# A Nanobody on an Acidic Helix, One Mutation at a Time

The target is an HTH hxlR-type domain-containing protein from Halobacteriales; such domains typically belong to DNA-binding transcription regulators. The binder is a nanobody. Each chain is numbered sequentially, without an antibody numbering scheme.

Target sequence: MHSAVDEVVCPKRSLEILDYLSEHDESNFSTIEDAVPTSSDVVTERLETLQEYGLVEREERSSRNVRYSLTQDGETFLTHLEEVDEFLQNSRGD

Starting binder sequence: EVQLVESGGGVVQPGGSLRLSCVASRIVSRLLIIAWYRQTPGNQRDWLATITLIGRTGYADSVKGRFTVSRDNAKNTVYLQMNSLRPEDTALYYCRDKVRDYWGQGTLVTVSS

The binder covers two neighboring patches of the target. One is a helical stretch from Gln72 to Glu86, lined with Glu75, Glu82 and Glu86 and broken up by Thr76 and Thr79. The other runs from Asp19 through Glu23 to His24 and Asp25. In the starting pose, the binder's CDR1 sits on the long helix, CDR2 bridges both patches, and CDR3 lies near Gln72 and Glu75. Structures and binding changes alike are computed by a model judging predicted interfaces; nothing here is measured.

## CDR1 over the long helix

Tell me whether L32F plus I33R, both in CDR1, leaves the binder holding the target better or worse than the parent sequence.

Prediction: Better, so this design becomes the new parent. Leu32 rests against target Thr79, and Phe32 keeps that contact. Ile33 only touches Glu75, whereas Arg33 forms salt bridges with Glu75 and Glu82, and its side chain hydrogen-bonds to the backbone of Glu75. Several CDR2 hydrogen bonds to Glu82 disappear. The new charge pairing probably outweighs them, though the two mutations are not separated.

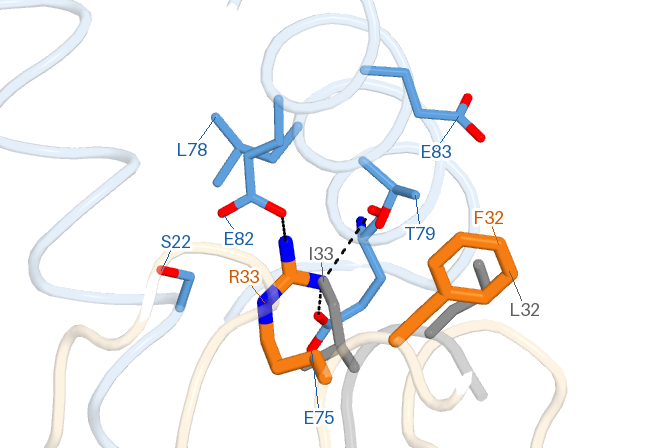
L32F and I33R near target residues Glu75, Thr79 and Glu82, with the old side chains in gray, the new ones in orange and the target in blue. Each close-up shows one of several predicted models, with close polar atoms joined by dashes; a bond that most other predictions lack is treated as absent in the text.

Say whether R33K in CDR1, L53W in CDR2 and K98G in CDR3 together raise predicted binding.

Prediction: They don't; they lower it by a large margin, and the parent stays. In the parent, Arg33 and Lys98 both pair with target Glu75, while Leu53 lies against Glu82. The model finds no reliable placement for the triple mutant, so its contacts can't be read. Losing the Lys98 charge is a plausible contributor, but the blame can't be divided.

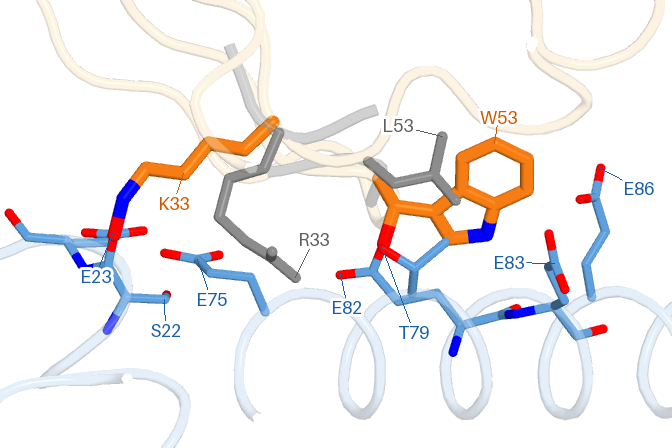
R33K and L53W, drawn with target residues Glu75, Glu82 and Glu86.

## CDR2 and the loops beside it

Quick sanity check on T52R, in CDR2: gain, loss, or wash?

Prediction: Gain, and it is carried forward. Thr52 merely grazes Ser22, Glu23 and Glu82. Arg52 forms salt bridges with Asp19, Glu23 and Glu82 and hydrogen-bonds to Ser22. Some neighboring contacts go, including Leu53 against Glu82, while Phe32 picks up Glu83. The likely reason is simple: a positive side chain now sits among three acids.

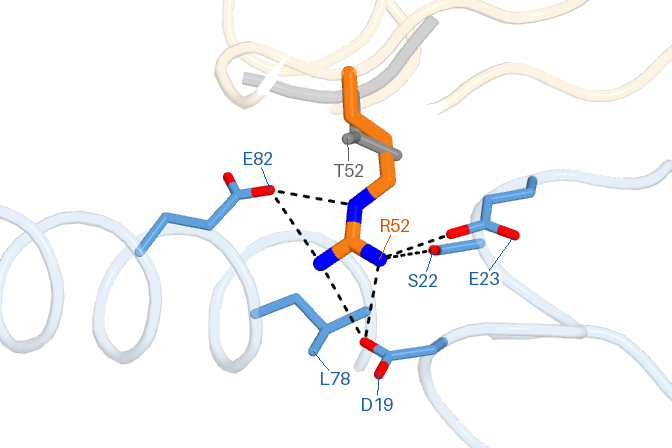
T52R beside target residues Asp19, Ser22, Glu23 and Glu82.

I'm curious whether R30K in CDR1 with G58T at the end of CDR2 leaves the target bound more firmly than the parent sequence does.

Prediction: No, far less firmly, and the parent is kept. Arg30 forms a salt bridge with target Glu86, and Gly58 lightly touches Glu23 and His24. The mutant has no dependable pose. Lysine keeps the positive charge, so charge alone doesn't explain the drop; the added bulk at position 58 may matter, but the pair leaves that open.

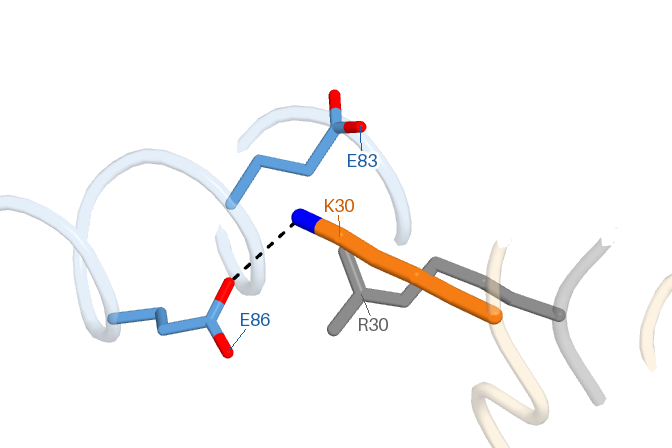
R30K, shown with target residues Glu83 and Glu86.

Would the variant with T50K in CDR2 and V99L in CDR3 bind the target better or worse than the parent sequence?

Prediction: Much worse than the parent, which remains in place. Thr50 rests on target Glu23, and Val99 hydrogen-bonds to Gln72 through its own backbone. Neither contact can be followed into the mutant, whose modelled pose is uncertain. A lysine near Glu23 sounds favorable on charge, so the contacts offer no clear explanation.

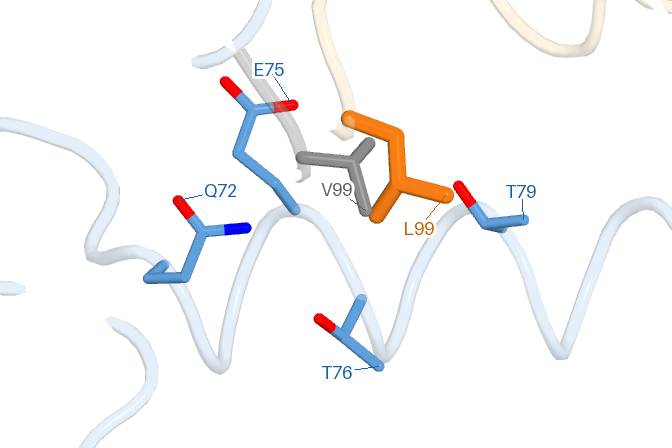
V99L near target residues Gln72, Glu75, Thr76 and Thr79.

Good or bad for predicted binding: R52Y, at the CDR2 position that now holds arginine?

Prediction: Bad, by a wide margin; Arg52 stays. It pairs with target Asp19, Glu23 and Glu82 and hydrogen-bonds to Ser22. Tyrosine is large and can hydrogen-bond, but it carries no positive charge to answer those acids, which is the probable reason for the loss. The model gives no trustworthy view of Tyr52 itself.

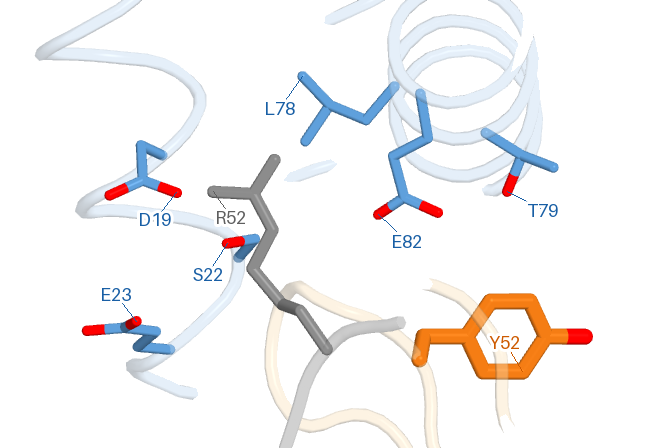
R52Y among target residues Asp19, Ser22, Glu23 and Glu82.

## CDR3 near Gln72, and its neighbors

Does the binder hold the target better or worse than the parent once it carries I34V in CDR1 with V99A and D101N in CDR3?

Prediction: Better, and all three mutations are carried forward. Yet the direct contacts hardly change. Residue 34 has no lasting contact before or after, Ala99 keeps the backbone hydrogen bond to target Gln72, and residue 101 still just brushes Gln72. Nearby, Leu53 regains its contact with Glu82. Removing a negative charge at 101 may suit this acidic surface, but the trio hides which mutation helps.

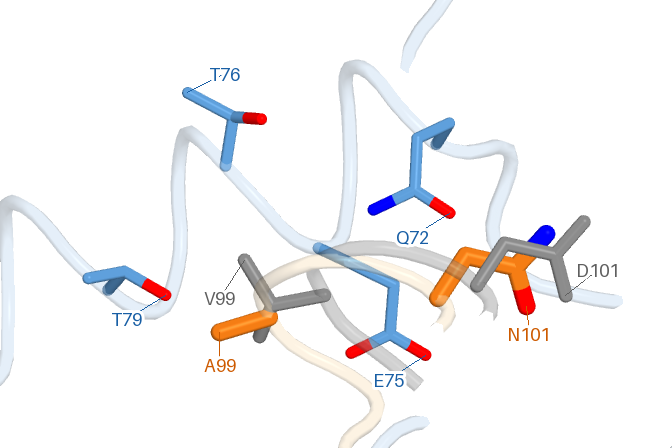
V99A and D101N around target residues Gln72, Glu75 and Thr79.

Say whether R33D in CDR1 combined with N101W in CDR3 raises predicted binding.

Prediction: It doesn't; it lowers it sharply, and the parent is unchanged. Arg33 pairs with target Glu75 and Glu82 and also hydrogen-bonds to Thr79. Aspartate reverses the charge, so repulsion from those glutamates is a fair inference. Asn101 only skims Gln72, and what tryptophan does there is unknown, because the pose is not dependable.

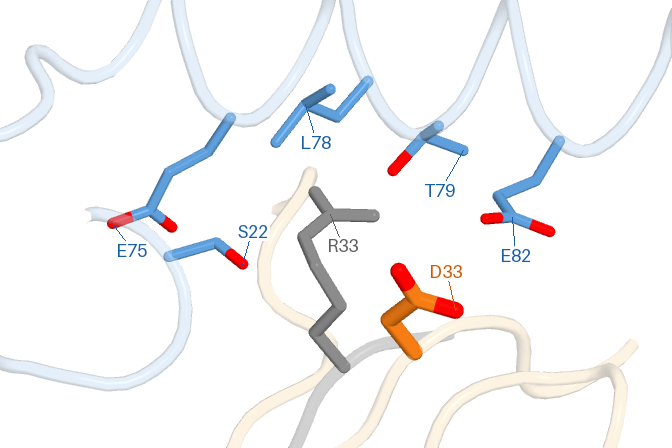
R33D facing target residues Glu75, Thr79 and Glu82.

Quick check on three CDR2 mutations, R52W, L53D and Y59L: gain, loss, or wash?

Prediction: Loss, and a large one; the parent stands. Arg52 supplies the salt bridges to target Asp19, Glu23 and Glu82, Leu53 lies against Glu82, and Tyr59 lightly touches His24. The changes remove a positive charge and add a negative one beside acids, a likely source of trouble. With no settled pose, the shares can't be assigned.

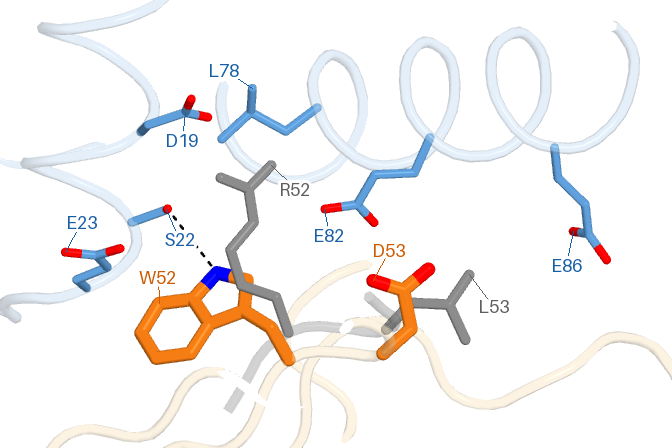
R52W and L53D near target residues Asp19, Glu23, Glu82 and Glu86.

I'm curious whether R33Y in CDR1 with R96Y in CDR3 leaves the target bound more firmly than the parent sequence does.

Prediction: No, far less firmly, so neither mutation is kept. Arg33 holds target Glu75 and Glu82 through salt bridges; Arg96 makes only passing contact with Gln72. Tyrosine cannot supply the lost positive charge at 33, which probably hurts. The mutant's placement is too uncertain to show more, and the role of position 96 isn't isolated.

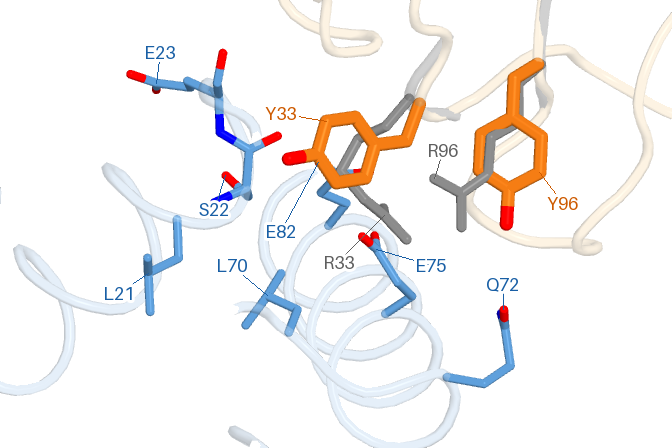
R33Y and R96Y, with the variant laid onto the earlier design's pose, near target residues Gln72, Glu75 and Glu82.

Would the variant with G58M in CDR2 and R100K in CDR3 bind the target better or worse than the parent sequence?

Prediction: Much worse, and the parent stays. Met58 does rest against target Glu23, and Thr50 gains a hydrogen bond to the same residue. But binder Trp47 loses His24 and Asp25, and Arg52 loses its hydrogen bond to Ser22. The bulkier side chain at 58 may disturb its neighbors. Residue 100 goes from a glancing touch on Gln72 to no steady contact.

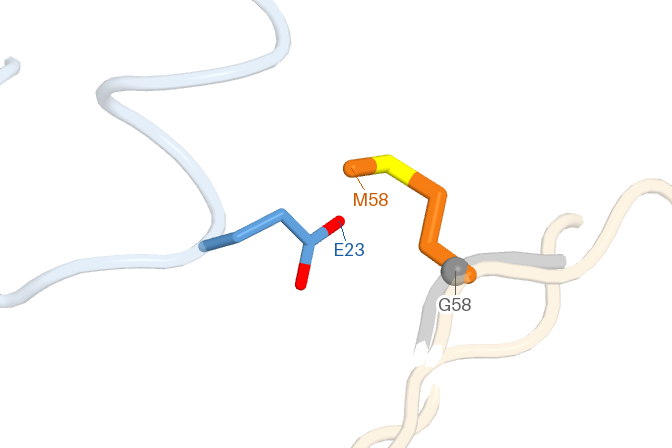
G58M at target residue Glu23, with the old binder laid onto the new pose.

Good or bad for predicted binding: R52T in CDR2 together with N101D in CDR3?

Prediction: Bad, plainly though not drastically, and the parent is retained. Arg52's salt bridges to target Asp19, Glu23 and Glu82 vanish, leaving Thr52 with slight contact. Residue 101 still only grazes Gln72. Loss of the positive charge at 52 is the likelier cause, but the returned negative charge at 101 could also contribute.

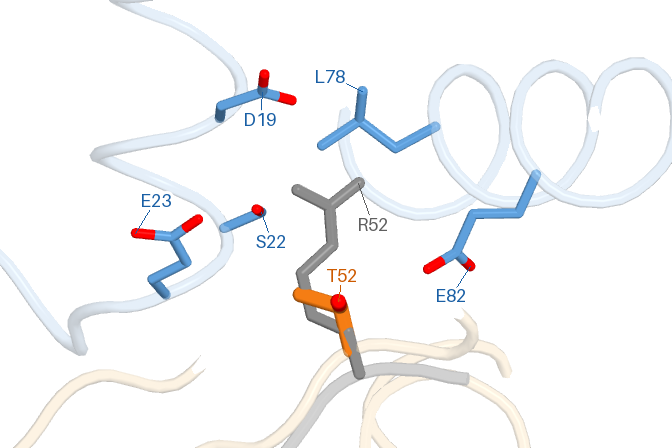
R52T beside target residues Asp19, Ser22, Glu23 and Glu82.

## The CDR3 tip and the surrounding anchors

Tell me whether A99H with R100N, side by side in CDR3, leaves the binder holding the target better or worse than the parent.

Prediction: Better, and the pair joins the parent. His99 keeps the backbone hydrogen bond to target Gln72 and adds both a hydrogen bond and close contact to Thr79. Alanine has no polar side chain to offer Thr79, so this extra reach probably helps. Asn100 gives up only a faint contact with Gln72, though its own effect is not isolated.

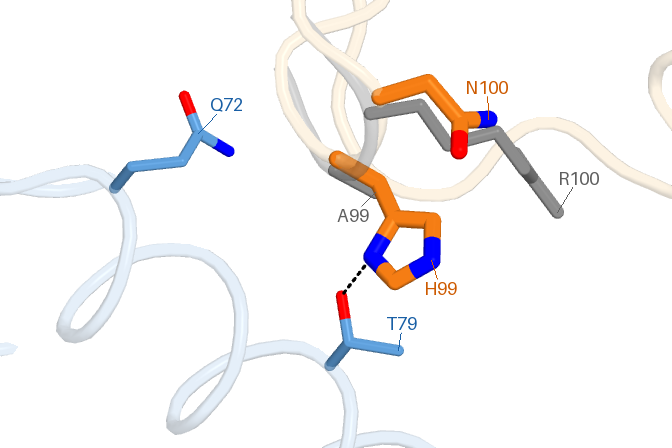
A99H and R100N near target residues Gln72 and Thr79.

Say whether R56D, a single CDR2 mutation, raises predicted binding.

Prediction: It doesn't; it lowers it greatly, and Arg56 is kept. Arg56 forms a salt bridge with target Glu23. Asp56 has no steady contact, and the whole pose shifts. Tyr37, Trp47 and Thr50 find new contacts at Glu23, but Trp47 loses Asp25 and Arg52 loses Ser22. Like charges probably push Asp56 away from Glu23.

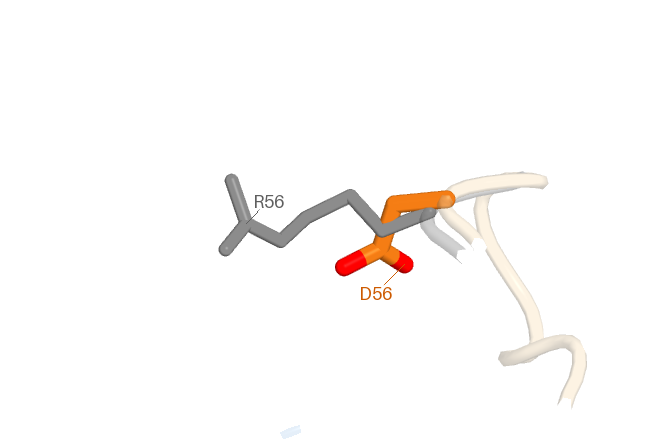
R56D, with the old binder laid onto the new pose and no target residue close enough to be drawn.

Quick sanity check on K98R, in CDR3: gain, loss, or wash?

Prediction: Loss, and a big one; Lys98 stays. Arg98 keeps the salt bridge to target Glu75 and the side-chain hydrogen bond to the backbone of Ser22. What goes is the hydrogen bond from residue 98's own backbone to Gln72. Arginine's larger side chain may shift the loop slightly, but the visible change seems small for so large a drop.

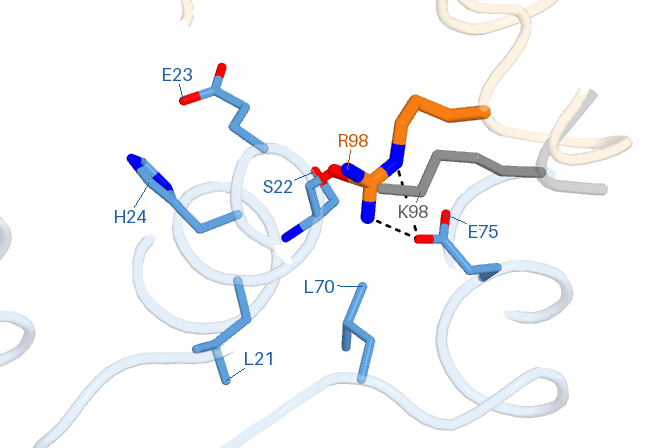
K98R near target residues Ser22, Glu75 and Leu70.

I'm curious whether T50K with L53R, both in CDR2, leaves the target bound more firmly than the parent does.

Prediction: No, far less firmly, and the parent holds. Thr50 rests on target Glu23 and Leu53 on Glu82. Both replacements bring positive charge toward acids, yet the model reaches no confident arrangement. Crowding by two longer side chains is possible; the contacts cannot confirm it.

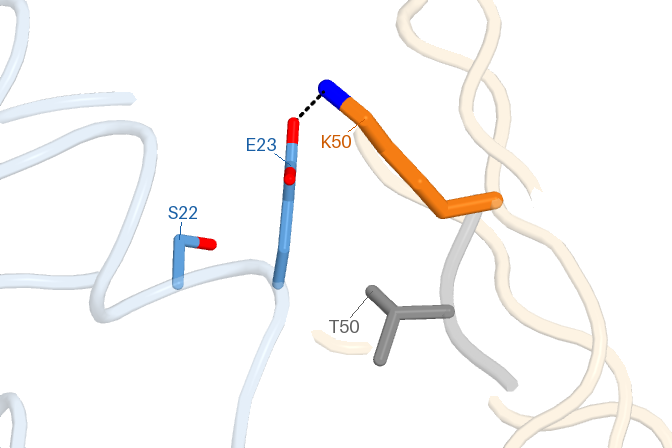
T50K near target residues Ser22 and Glu23.

Would the F32L variant, changed only in CDR1, bind the target better or worse than the parent sequence?

Prediction: Much worse, so Phe32 remains. Leu32 still touches target Thr79 but loses Glu83. The smaller, non-aromatic side chain probably covers less of the helix, although one lost contact is a thin explanation for a large drop.

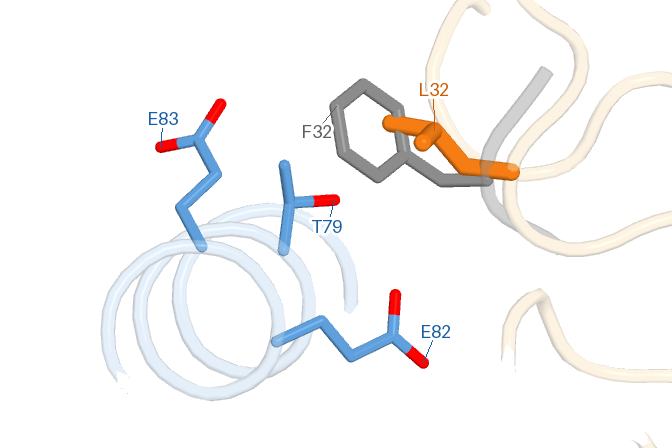
F32L near target residues Thr79, Glu82 and Glu83.

## The whole interface

The best design overall is the parent that gained A99H and R100N. It also carries L32F, I33R, I34V, T52R and D101N, and is predicted to bind far better than the starting sequence.

Final binder sequence: EVQLVESGGGVVQPGGSLRLSCVASRIVSRLFRVAWYRQTPGNQRDWLATIRLIGRTGYADSVKGRFTVSRDNAKNTVYLQMNSLRPEDTALYYCRDKHNNYWGQGTLVTVSS

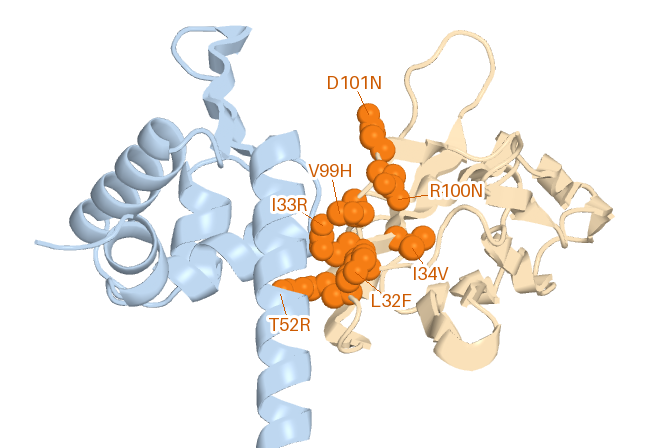
The whole final complex, with the target in pale blue, the binder in pale orange and the side chains that differ from the start as orange spheres.

## What this target wants from a binder

The predictions favor positive side chains placed precisely among the target's acids. Position 52 gives the clearest case: arginine improves on threonine, and tyrosine alone loses heavily. Position 56 also favors arginine over aspartate. Arginine at 33 looks valuable, since designs replacing it with lysine, aspartate or tyrosine all fall, but each carries other mutations.

Charge is not enough, however. Position 98 favors lysine over arginine, and both designs with lysine at 50 do badly, always in company. Position 32 favors phenylalanine over leucine. At 99, histidine is promising for its contact with Thr79, while its partner mutation leaves some doubt.

Avoid negative charge facing Glu23, Glu75 or Glu82. Be cautious, too, about enlarging Gly58 or replacing Leu53 or Arg30: designs that do so are predicted to fare much worse, though none tests those positions alone.